The target was an HTH arsR-type domain-containing protein, from a family of helix-turn-helix DNA-binding regulators. Its site was a mostly helical surface with hydrophobic side chains bordered by charged ones.

Target sequence: MAMSQTLKAIADPVRRQILELLKTKQYSAGEIADQFELTNATVSYHLKLLKKANLISEHKQKNYIYYELNASVFEEVLTWIYGLGIGGDQDDDQKKR

Starting binder, a helical minibinder of 63 residues: MLIDLMFFLVKLFRAFVRDADRAADRVGDGGLRRRLKRRVRRQRRLADAAQRLVERLDRAANQ

Co-folded model of the target and the binder:
């Protein structure tokens, strides 16, 4: 997984706001479009990029597709930030010693 | 900037952990509640460690 893809996906403020909306609840694309006064096409574009970065998951319920945060990916990203992203230099574990 | 995006990721994960903590408090089965609380504590420690690291990077970038 490329950390740069995650960072690029969240660099857009609209995509960050979509992620904030999804923190505790799933939403359909239409509901997201309504919240931000965006077209369905614009929201679909943003959701596609977030899904490609694995930050959100979709599931079909009846006739609608709902989106939610992918919690395990967030845990992996934070683990990378703590251990691997900075551990590529020398500073990893310096405070623990 | 990159550091601001890292803060955003930590913030979002902390919100998830807070909601999981509240949900665990509502579980009636004591065994399950204890397991969920242990998971929440581990996740909170990860978030705390990531936060401290990003703060360190932020200070270094601003000096």
């Amino acid at each position: 997984m490329a950390m740069s893809q995650t960072l690029k996906a969240i660099a857009d403020p609209v995509r960050r706001q979509i992620l904030e909306l999804l923190k505790t609840k799933q939403y359909s694309a239409g509901e997201i479009a309504d919240q931000f006064e965006l077209t369905n096409a614009t929201v679909s574009y943003h959701l596609k990029l977030l899904k490609k970065a694995n930050l959100i998951s979709e599931h079909k319920q009846k006739n609608y597709i709902y989106y939610e945060l992918n919690a395990s990916v967030f845990e992996e990203v934070l683990t990378w930030i703590y251990g691997l992203g900075i551990g590529g230099d020398q500073d990893d574990d310096q405070k623990k010693r | 900037m990159l550091i601001d995006l890292m803060f955003f990721l930590v913030k979002l994960f902390r919100a998830f952990v807070r909601d999981a903590d509240r949900a665990a408090d509502r579980v009636g089965d004591g065994g399950l509640r204890r397991r969920l609380k242990r998971r929440v504590r581990r996740q909170r420690r990860l978030a705390d460690a990531a936060q401290r690291l990003v703060e360190r990077l932020d200070r270094a970038a601003n000096q």

All structures and binding outcomes here were computational estimates, and none was measured. Each mutant was made from, and compared with, the best design so far, called the incumbent. Changes were always in the binder.

The first mutant, Asp25Glu, lengthened an acidic side chain in helix 1 that had no stable contact with the target. Under this change, predicted affinity did not move appreciably, and the starting design remained the incumbent. The glutamate found no partner either.

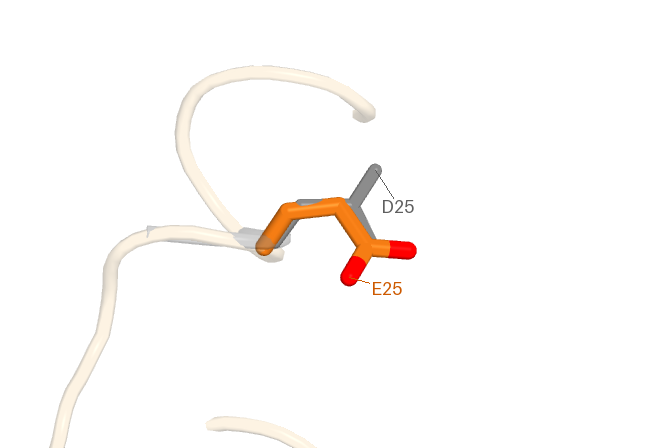
Asp25Glu, with the old binder laid onto the new pose, the old side chain gray and the new one orange; target residues, blue in close-ups, are too distant to appear. Only one of the repeated predictions is pictured each time, with dashes for its possible hydrogen bonds; the text counts only contacts that most of the models share.

Ala47Tyr put a large ring in helix 2, where alanine had only grazed the target's Leu78. This change left predicted binding essentially as it was. Tyrosine merely grazed the same leucine, so its bulk apparently added little.

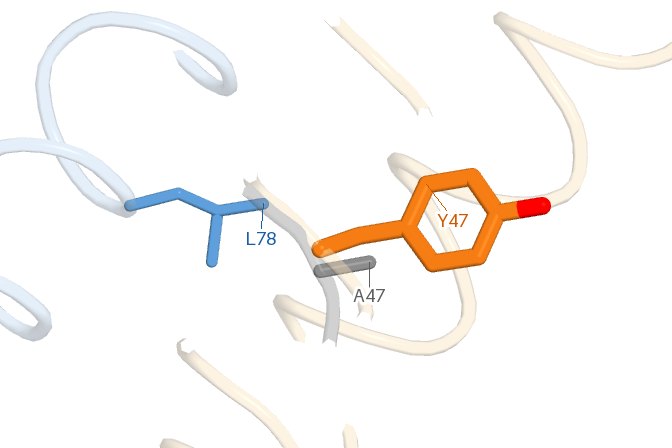
Ala47Tyr beside target Leu78.

Leu2Phe/Val10Met altered two helix 1 residues that rested against target Leu7 and Leu78, respectively. In terms of computed binding, the pair was neither a gain nor a loss. Phe2 kept target Leu7 and reached Trp80, while Met10 hardly met Leu78. The effects may have cancelled, or both may have been small.

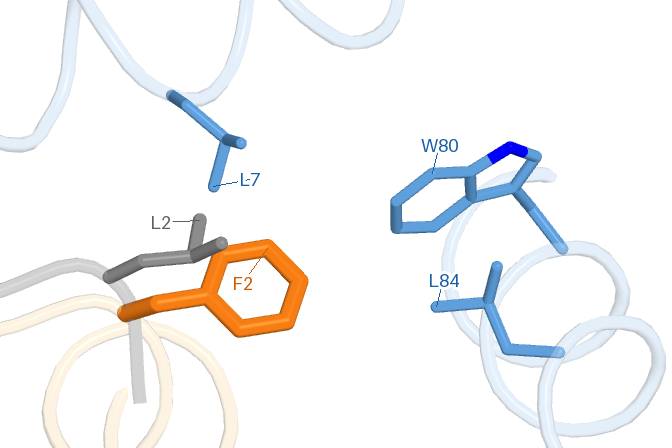
Leu2Phe with target Leu7, Trp80 and Leu84.

Ala49Leu enlarged a helix 2 residue lying against target Tyr82. Carrying it, the binder was predicted to attach about as firmly as before. Leucine met the same tyrosine and found no additional partner.

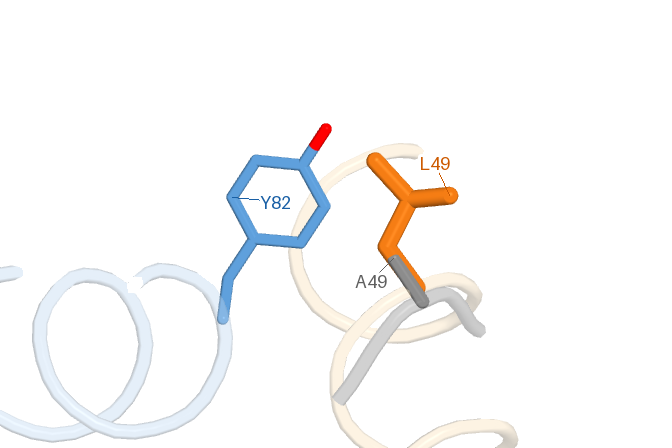
Ala49Leu beside target Tyr82.

Phe8Glu replaced a helix 1 ring nestled among target Ile10, Arg16, Leu19 and Glu20. On the prediction, I'd call this one a loser by a wide margin. The mutant could not be placed reliably on the target, so its contacts were unknown. It probably suffered from losing a broad nonpolar surface and bringing a negative charge near target Glu20.

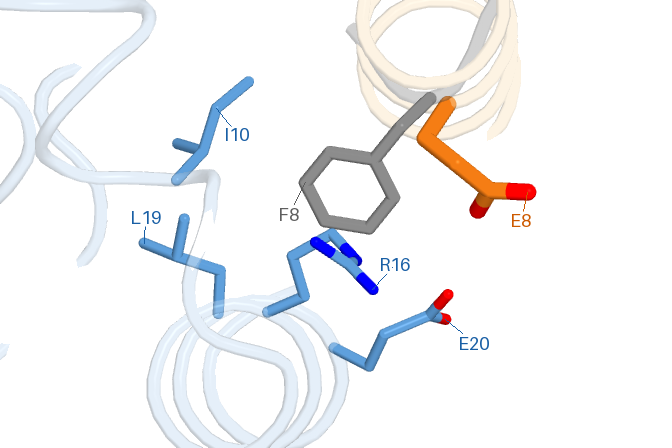
Phe8Glu laid onto the earlier design's pose, with target Ile10, Arg16, Leu19 and Glu20.

Phe16Leu/Leu46Ser altered both helices: Phe16 had touched target Ala71, and Leu46 had touched target Glu75 and Leu78. In modelled binding, the pair made the binder superior to the starting design, and this mutant became the incumbent. Leu16 reached target Leu69 and Phe74 as well as Ala71, while Ser46 formed a backbone hydrogen bond with target Tyr82. Leucine may have fitted its hydrophobic patch better than the rigid ring, but this mutant alone could not separate the changes.

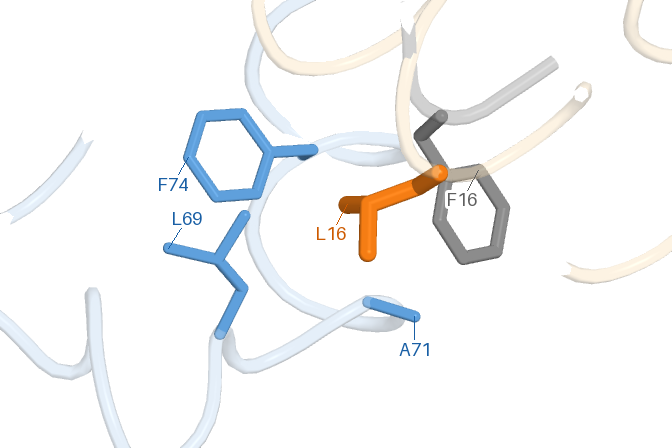
Phe16Leu with target Leu69, Ala71 and Phe74.

Ala15Gln lengthened a helix 1 residue that sat against target Lys23. Under this change, predicted affinity moved downward, so alanine stayed. Glutamine touched the same lysine, and the contacts did not explain the loss.

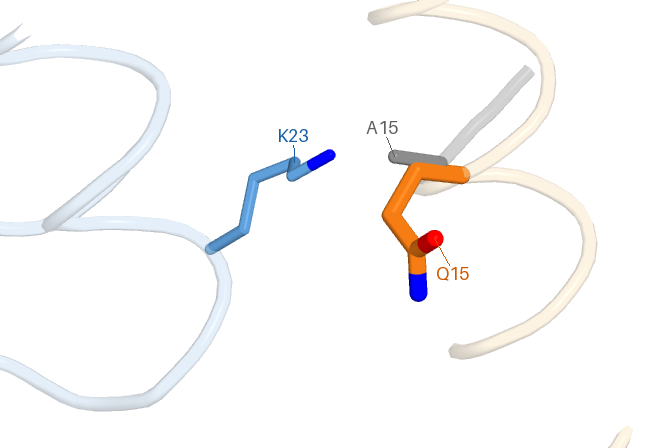
Ala15Gln beside target Lys23.

Lys11Asn removed the helix 1 charge that formed a salt bridge with target Glu20. The change left expected binding about as it was and was not kept. Asparagine only brushed target Glu20 and Lys23. The bridge was probably worth little, as is common when water competes for both charges.

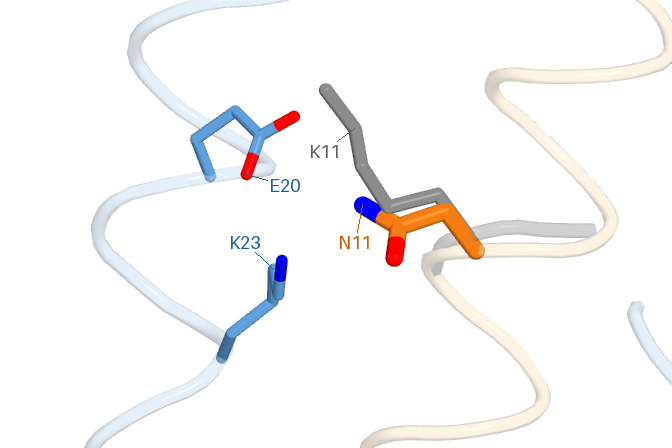
Lys11Asn with target Glu20 and Lys23.

Arg18Met took away a positive charge in helix 1 that lay near another, target Lys23. For predicted binding, it was neither a step forward nor a step back, and arginine stayed. Methionine made no lasting contact, and any repulsion it relieved was presumably mild.

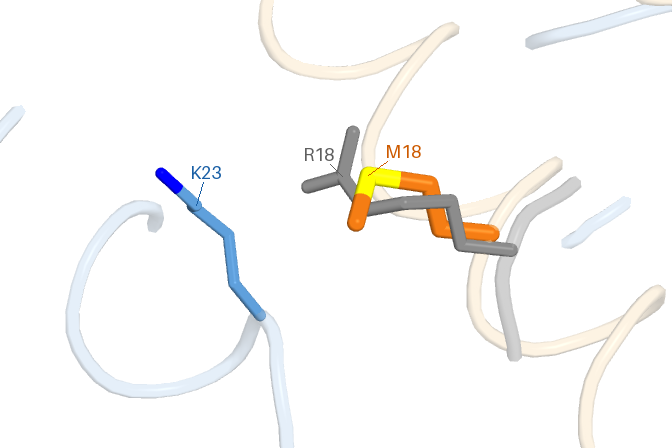
Arg18Met with target Lys23.

Asp19Arg reversed the charge of a helix 1 residue with no regular partner on the target. Carrying it, the binder was expected to attach more firmly, and it became the incumbent. Arg19 formed a salt bridge with target Glu68. Its length and positive charge likely opened up polar contacts unavailable to aspartate.

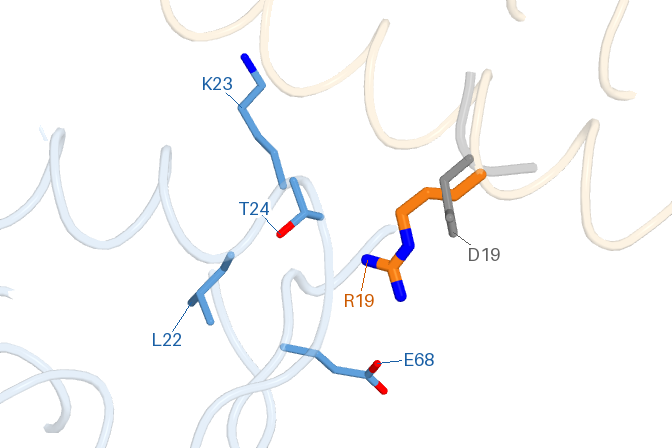
Asp19Arg with target Leu22, Lys23, Thr24 and Glu68.

Leu9Tyr enlarged a helix 1 residue in contact with target Ile10 and Val77. I'd call it a heavy loser for predicted binding, and it was dropped. Tyrosine kept both partners and added target Thr6, Leu55 and Phe74. Touching more need not mean fitting better: the ring may have crowded the interface or buried its hydroxyl unfavorably.

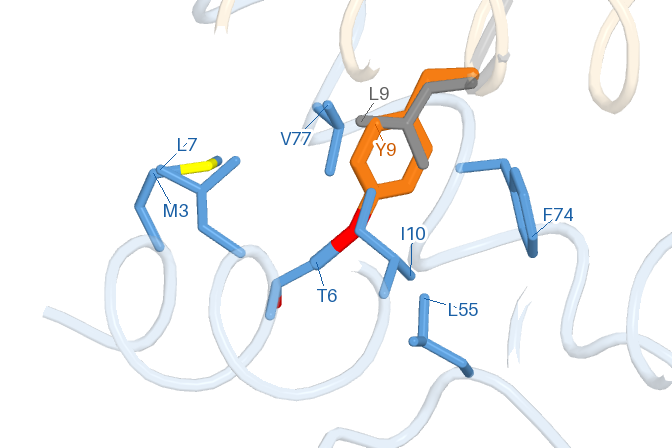
Leu9Tyr with target residues including Thr6, Ile10, Leu55, Phe74 and Val77.

Ser46Leu restored the starting residue in helix 2, where serine had leaned on target Tyr82 and made the backbone hydrogen bond. In computed binding, it made the binder superior to the incumbent and was kept. Leucine regained target Glu75 and Leu78, and binder Ala50 again met Leu78. Nonpolar coverage seemed worth more than the hydrogen bond, which also suggested that Phe16Leu had driven the earlier paired gain.

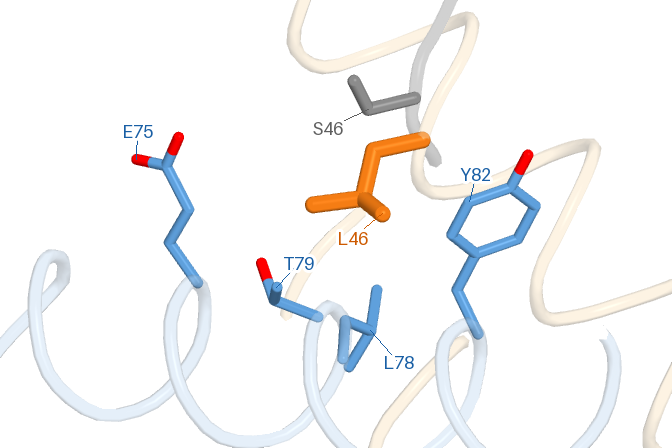
Ser46Leu with target Glu75, Leu78, Thr79 and Tyr82.

Phe8Gln/Leu12Ile/Ala15Glu ran along one face of helix 1. Phe8 had contacted target Ile10, Arg16, Leu19 and Glu20; Leu12, target Leu19, Glu20, Lys23 and Phe74; and Ala15, target Lys23. Under these changes, predicted affinity stayed about level, and the incumbent held. Gln8 hydrogen-bonded to target Arg16 and Glu20 but lost Ile10 and Leu19. Ile12 kept its partners except Glu20, and Glu15 lay against the lysine without forming a salt bridge. A level result could have concealed opposing effects.

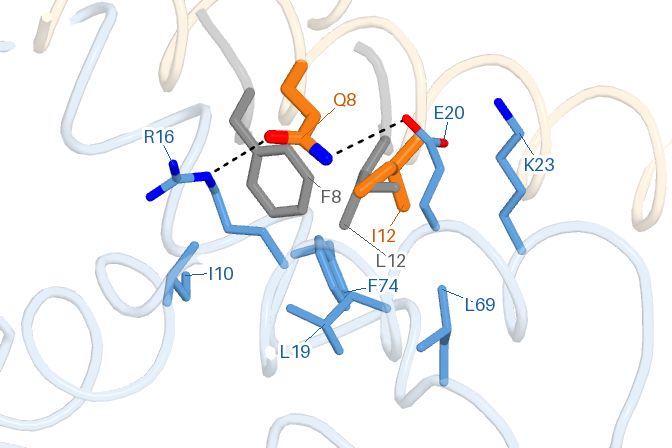
Leu12Ile and Phe8Gln with target Ile10, Arg16, Leu19, Glu20, Lys23, Leu69 and Phe74.

Leu12Ile was then made alone, at the leucine touching target Leu19, Glu20, Lys23 and Phe74. This change strengthened predicted binding and was carried forward. The partners were identical and so offered no explanation, though isoleucine's branching may have fitted them more closely. By inference, Phe8Gln and Ala15Glu together had offset this benefit in the preceding mutant.

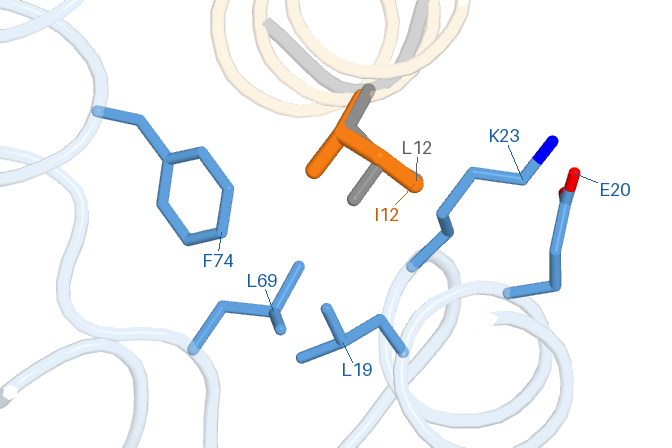
Leu12Ile with target Leu19, Glu20, Lys23, Leu69 and Phe74.

Leu5Thr shortened a helix 1 residue that lay across target Leu7, Ile10, Ala11 and Arg16. In terms of modelled binding, it was a step backward from the incumbent. Threonine retained target Leu7 and Ile10 and hydrogen-bonded to Arg16, but lost Ala11. Binder Leu2, Leu9 and Val10 also lost contacts, suggesting a loosening that the hydrogen bond did not repay.

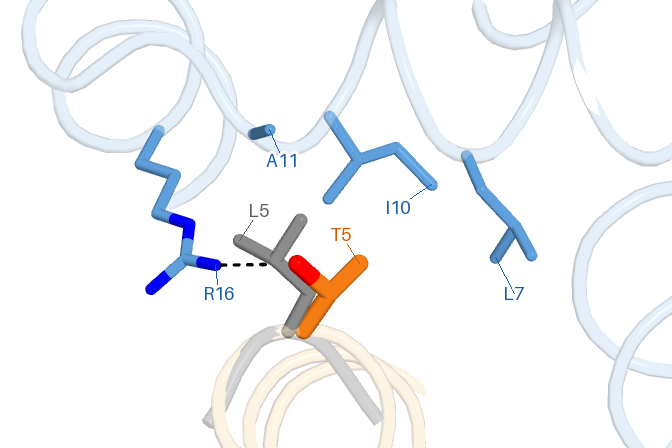
Leu5Thr with target Leu7, Ile10, Ala11 and Arg16.

Met1Ser/Leu9Ala/Leu53Val made three side chains smaller. Met1, at the binder's tip, had no consistent contact. Leu9 had touched target Thr6, Ile10, Phe74, Val77 and Ile81, and Leu53, in helix 2, target Ile81, Tyr82, Leu84 and Gly85. Carrying all three, the binder was predicted to hold on more firmly, and it became the incumbent. Ser1 stayed free, Ala9 only skimmed target Phe74, Val77 and Leu78, and Val53 kept target Ile81 and Gly85. Binder Ala50 and Val54 now reached Ile81 too. Less bulk may have let helix 2 settle closer, but no single change could be credited.

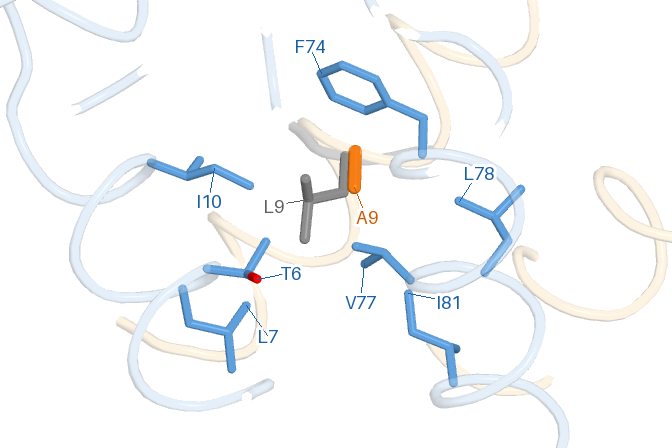
Leu9Ala with target residues including Thr6, Ile10, Phe74, Val77, Leu78 and Ile81.

Phe8Gln/Ala15Trp/Leu46Trp replaced the ring among target Ile10, Arg16, Leu19 and Glu20, the alanine beside target Lys23, and the leucine over target Glu75 and Leu78. I'd call this mutant a loser in computed binding, by a large margin. Gln8 had no stable contact this time, Trp15 still met the lysine, and Trp46 exchanged target Leu78 for Thr79. Binder Lys11 also lost its salt bridge. The tryptophans may have displaced a binder already missing its Phe8 anchor, though the blame could not be apportioned.

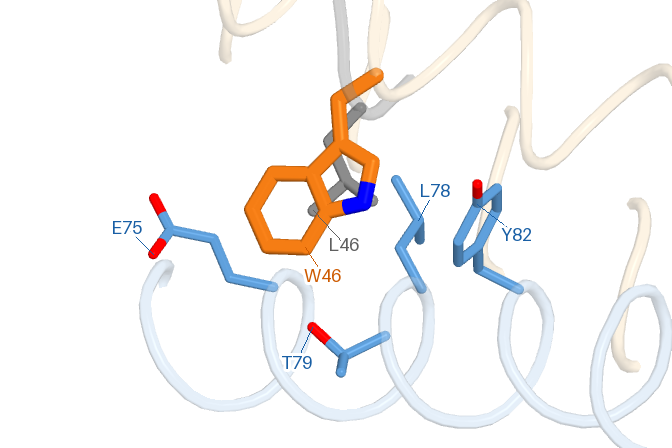
Leu46Trp with target Glu75, Leu78, Thr79 and Tyr82.

Leu5Asp introduced an acid where leucine now touched target Ile10, Ala11 and Arg16. In predicted binding, it left the binder on par with the incumbent and was not kept. Aspartate lost target Ile10, retained Ala11 and formed a salt bridge with Arg16, while binder Arg56 gained one with target Asp89. Charge pairing may have compensated for lost nonpolar contact as threonine's hydrogen bond had not, although the two were tested in different incumbents.

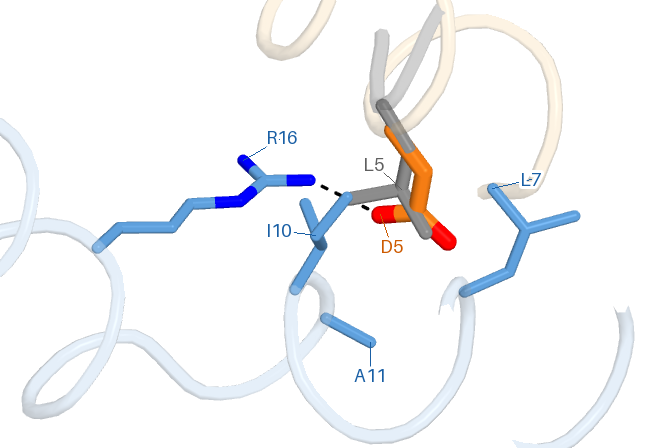
Leu5Asp with target Leu7, Ile10, Ala11 and Arg16.

The best design overall carried Met1Ser/Leu9Ala/Leu12Ile/Phe16Leu/Asp19Arg/Leu53Val. It was predicted to bind far better than the start, with a confidently modelled interface.

Final sequence: SLIDLMFFAVKIFRALVRRADRAADRVGDGGLRRRLKRRVRRQRRLADAAQRVVERLDRAANQ

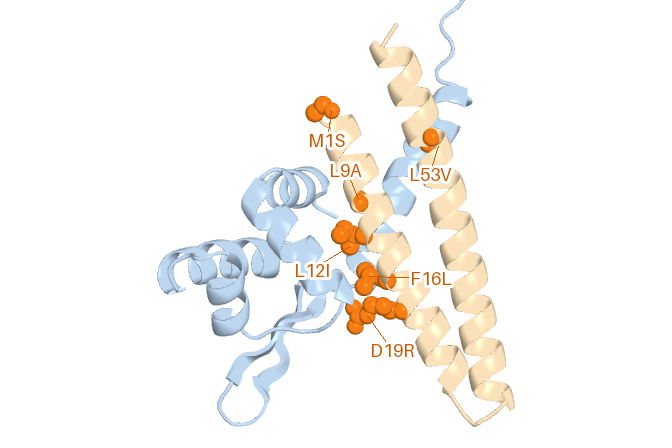
The whole final complex, with the target pale blue, the binder pale orange and side chains that differ from the start as orange spheres.

Against this target, the predictions favored a closely fitted hydrophobic face spread over two helices. In binder helix 1, Leu5 and the ring of Phe8 covered the region around target Ile10 and Arg16. Ile12, Phe13 and Leu16 surrounded target Phe74, with isoleucine preferred at 12 and, by inference, leucine at 16. In helix 2, Leu46 covered target Leu78, Ala49 met Tyr82, and the compact Ala50, Val53 and Val54 gathered around target Ile81.

At the polar edge, the predictions favored arginine at binder position 19, although its partner varied: in the final model it hydrogen-bonded to the backbone of target Lys23. The charges at binder positions 11 and 18 seemed dispensable, and position 5 tolerated an acid paired with target Arg16.

The predictions argued against glutamate at binder position 8, threonine at 5, serine at 46, tyrosine at 9 and glutamine at 15. Alanine sufficed at both 9 and 15, and the favored design kept its aromatic anchor at 8 while carrying less hydrophobic bulk than the start.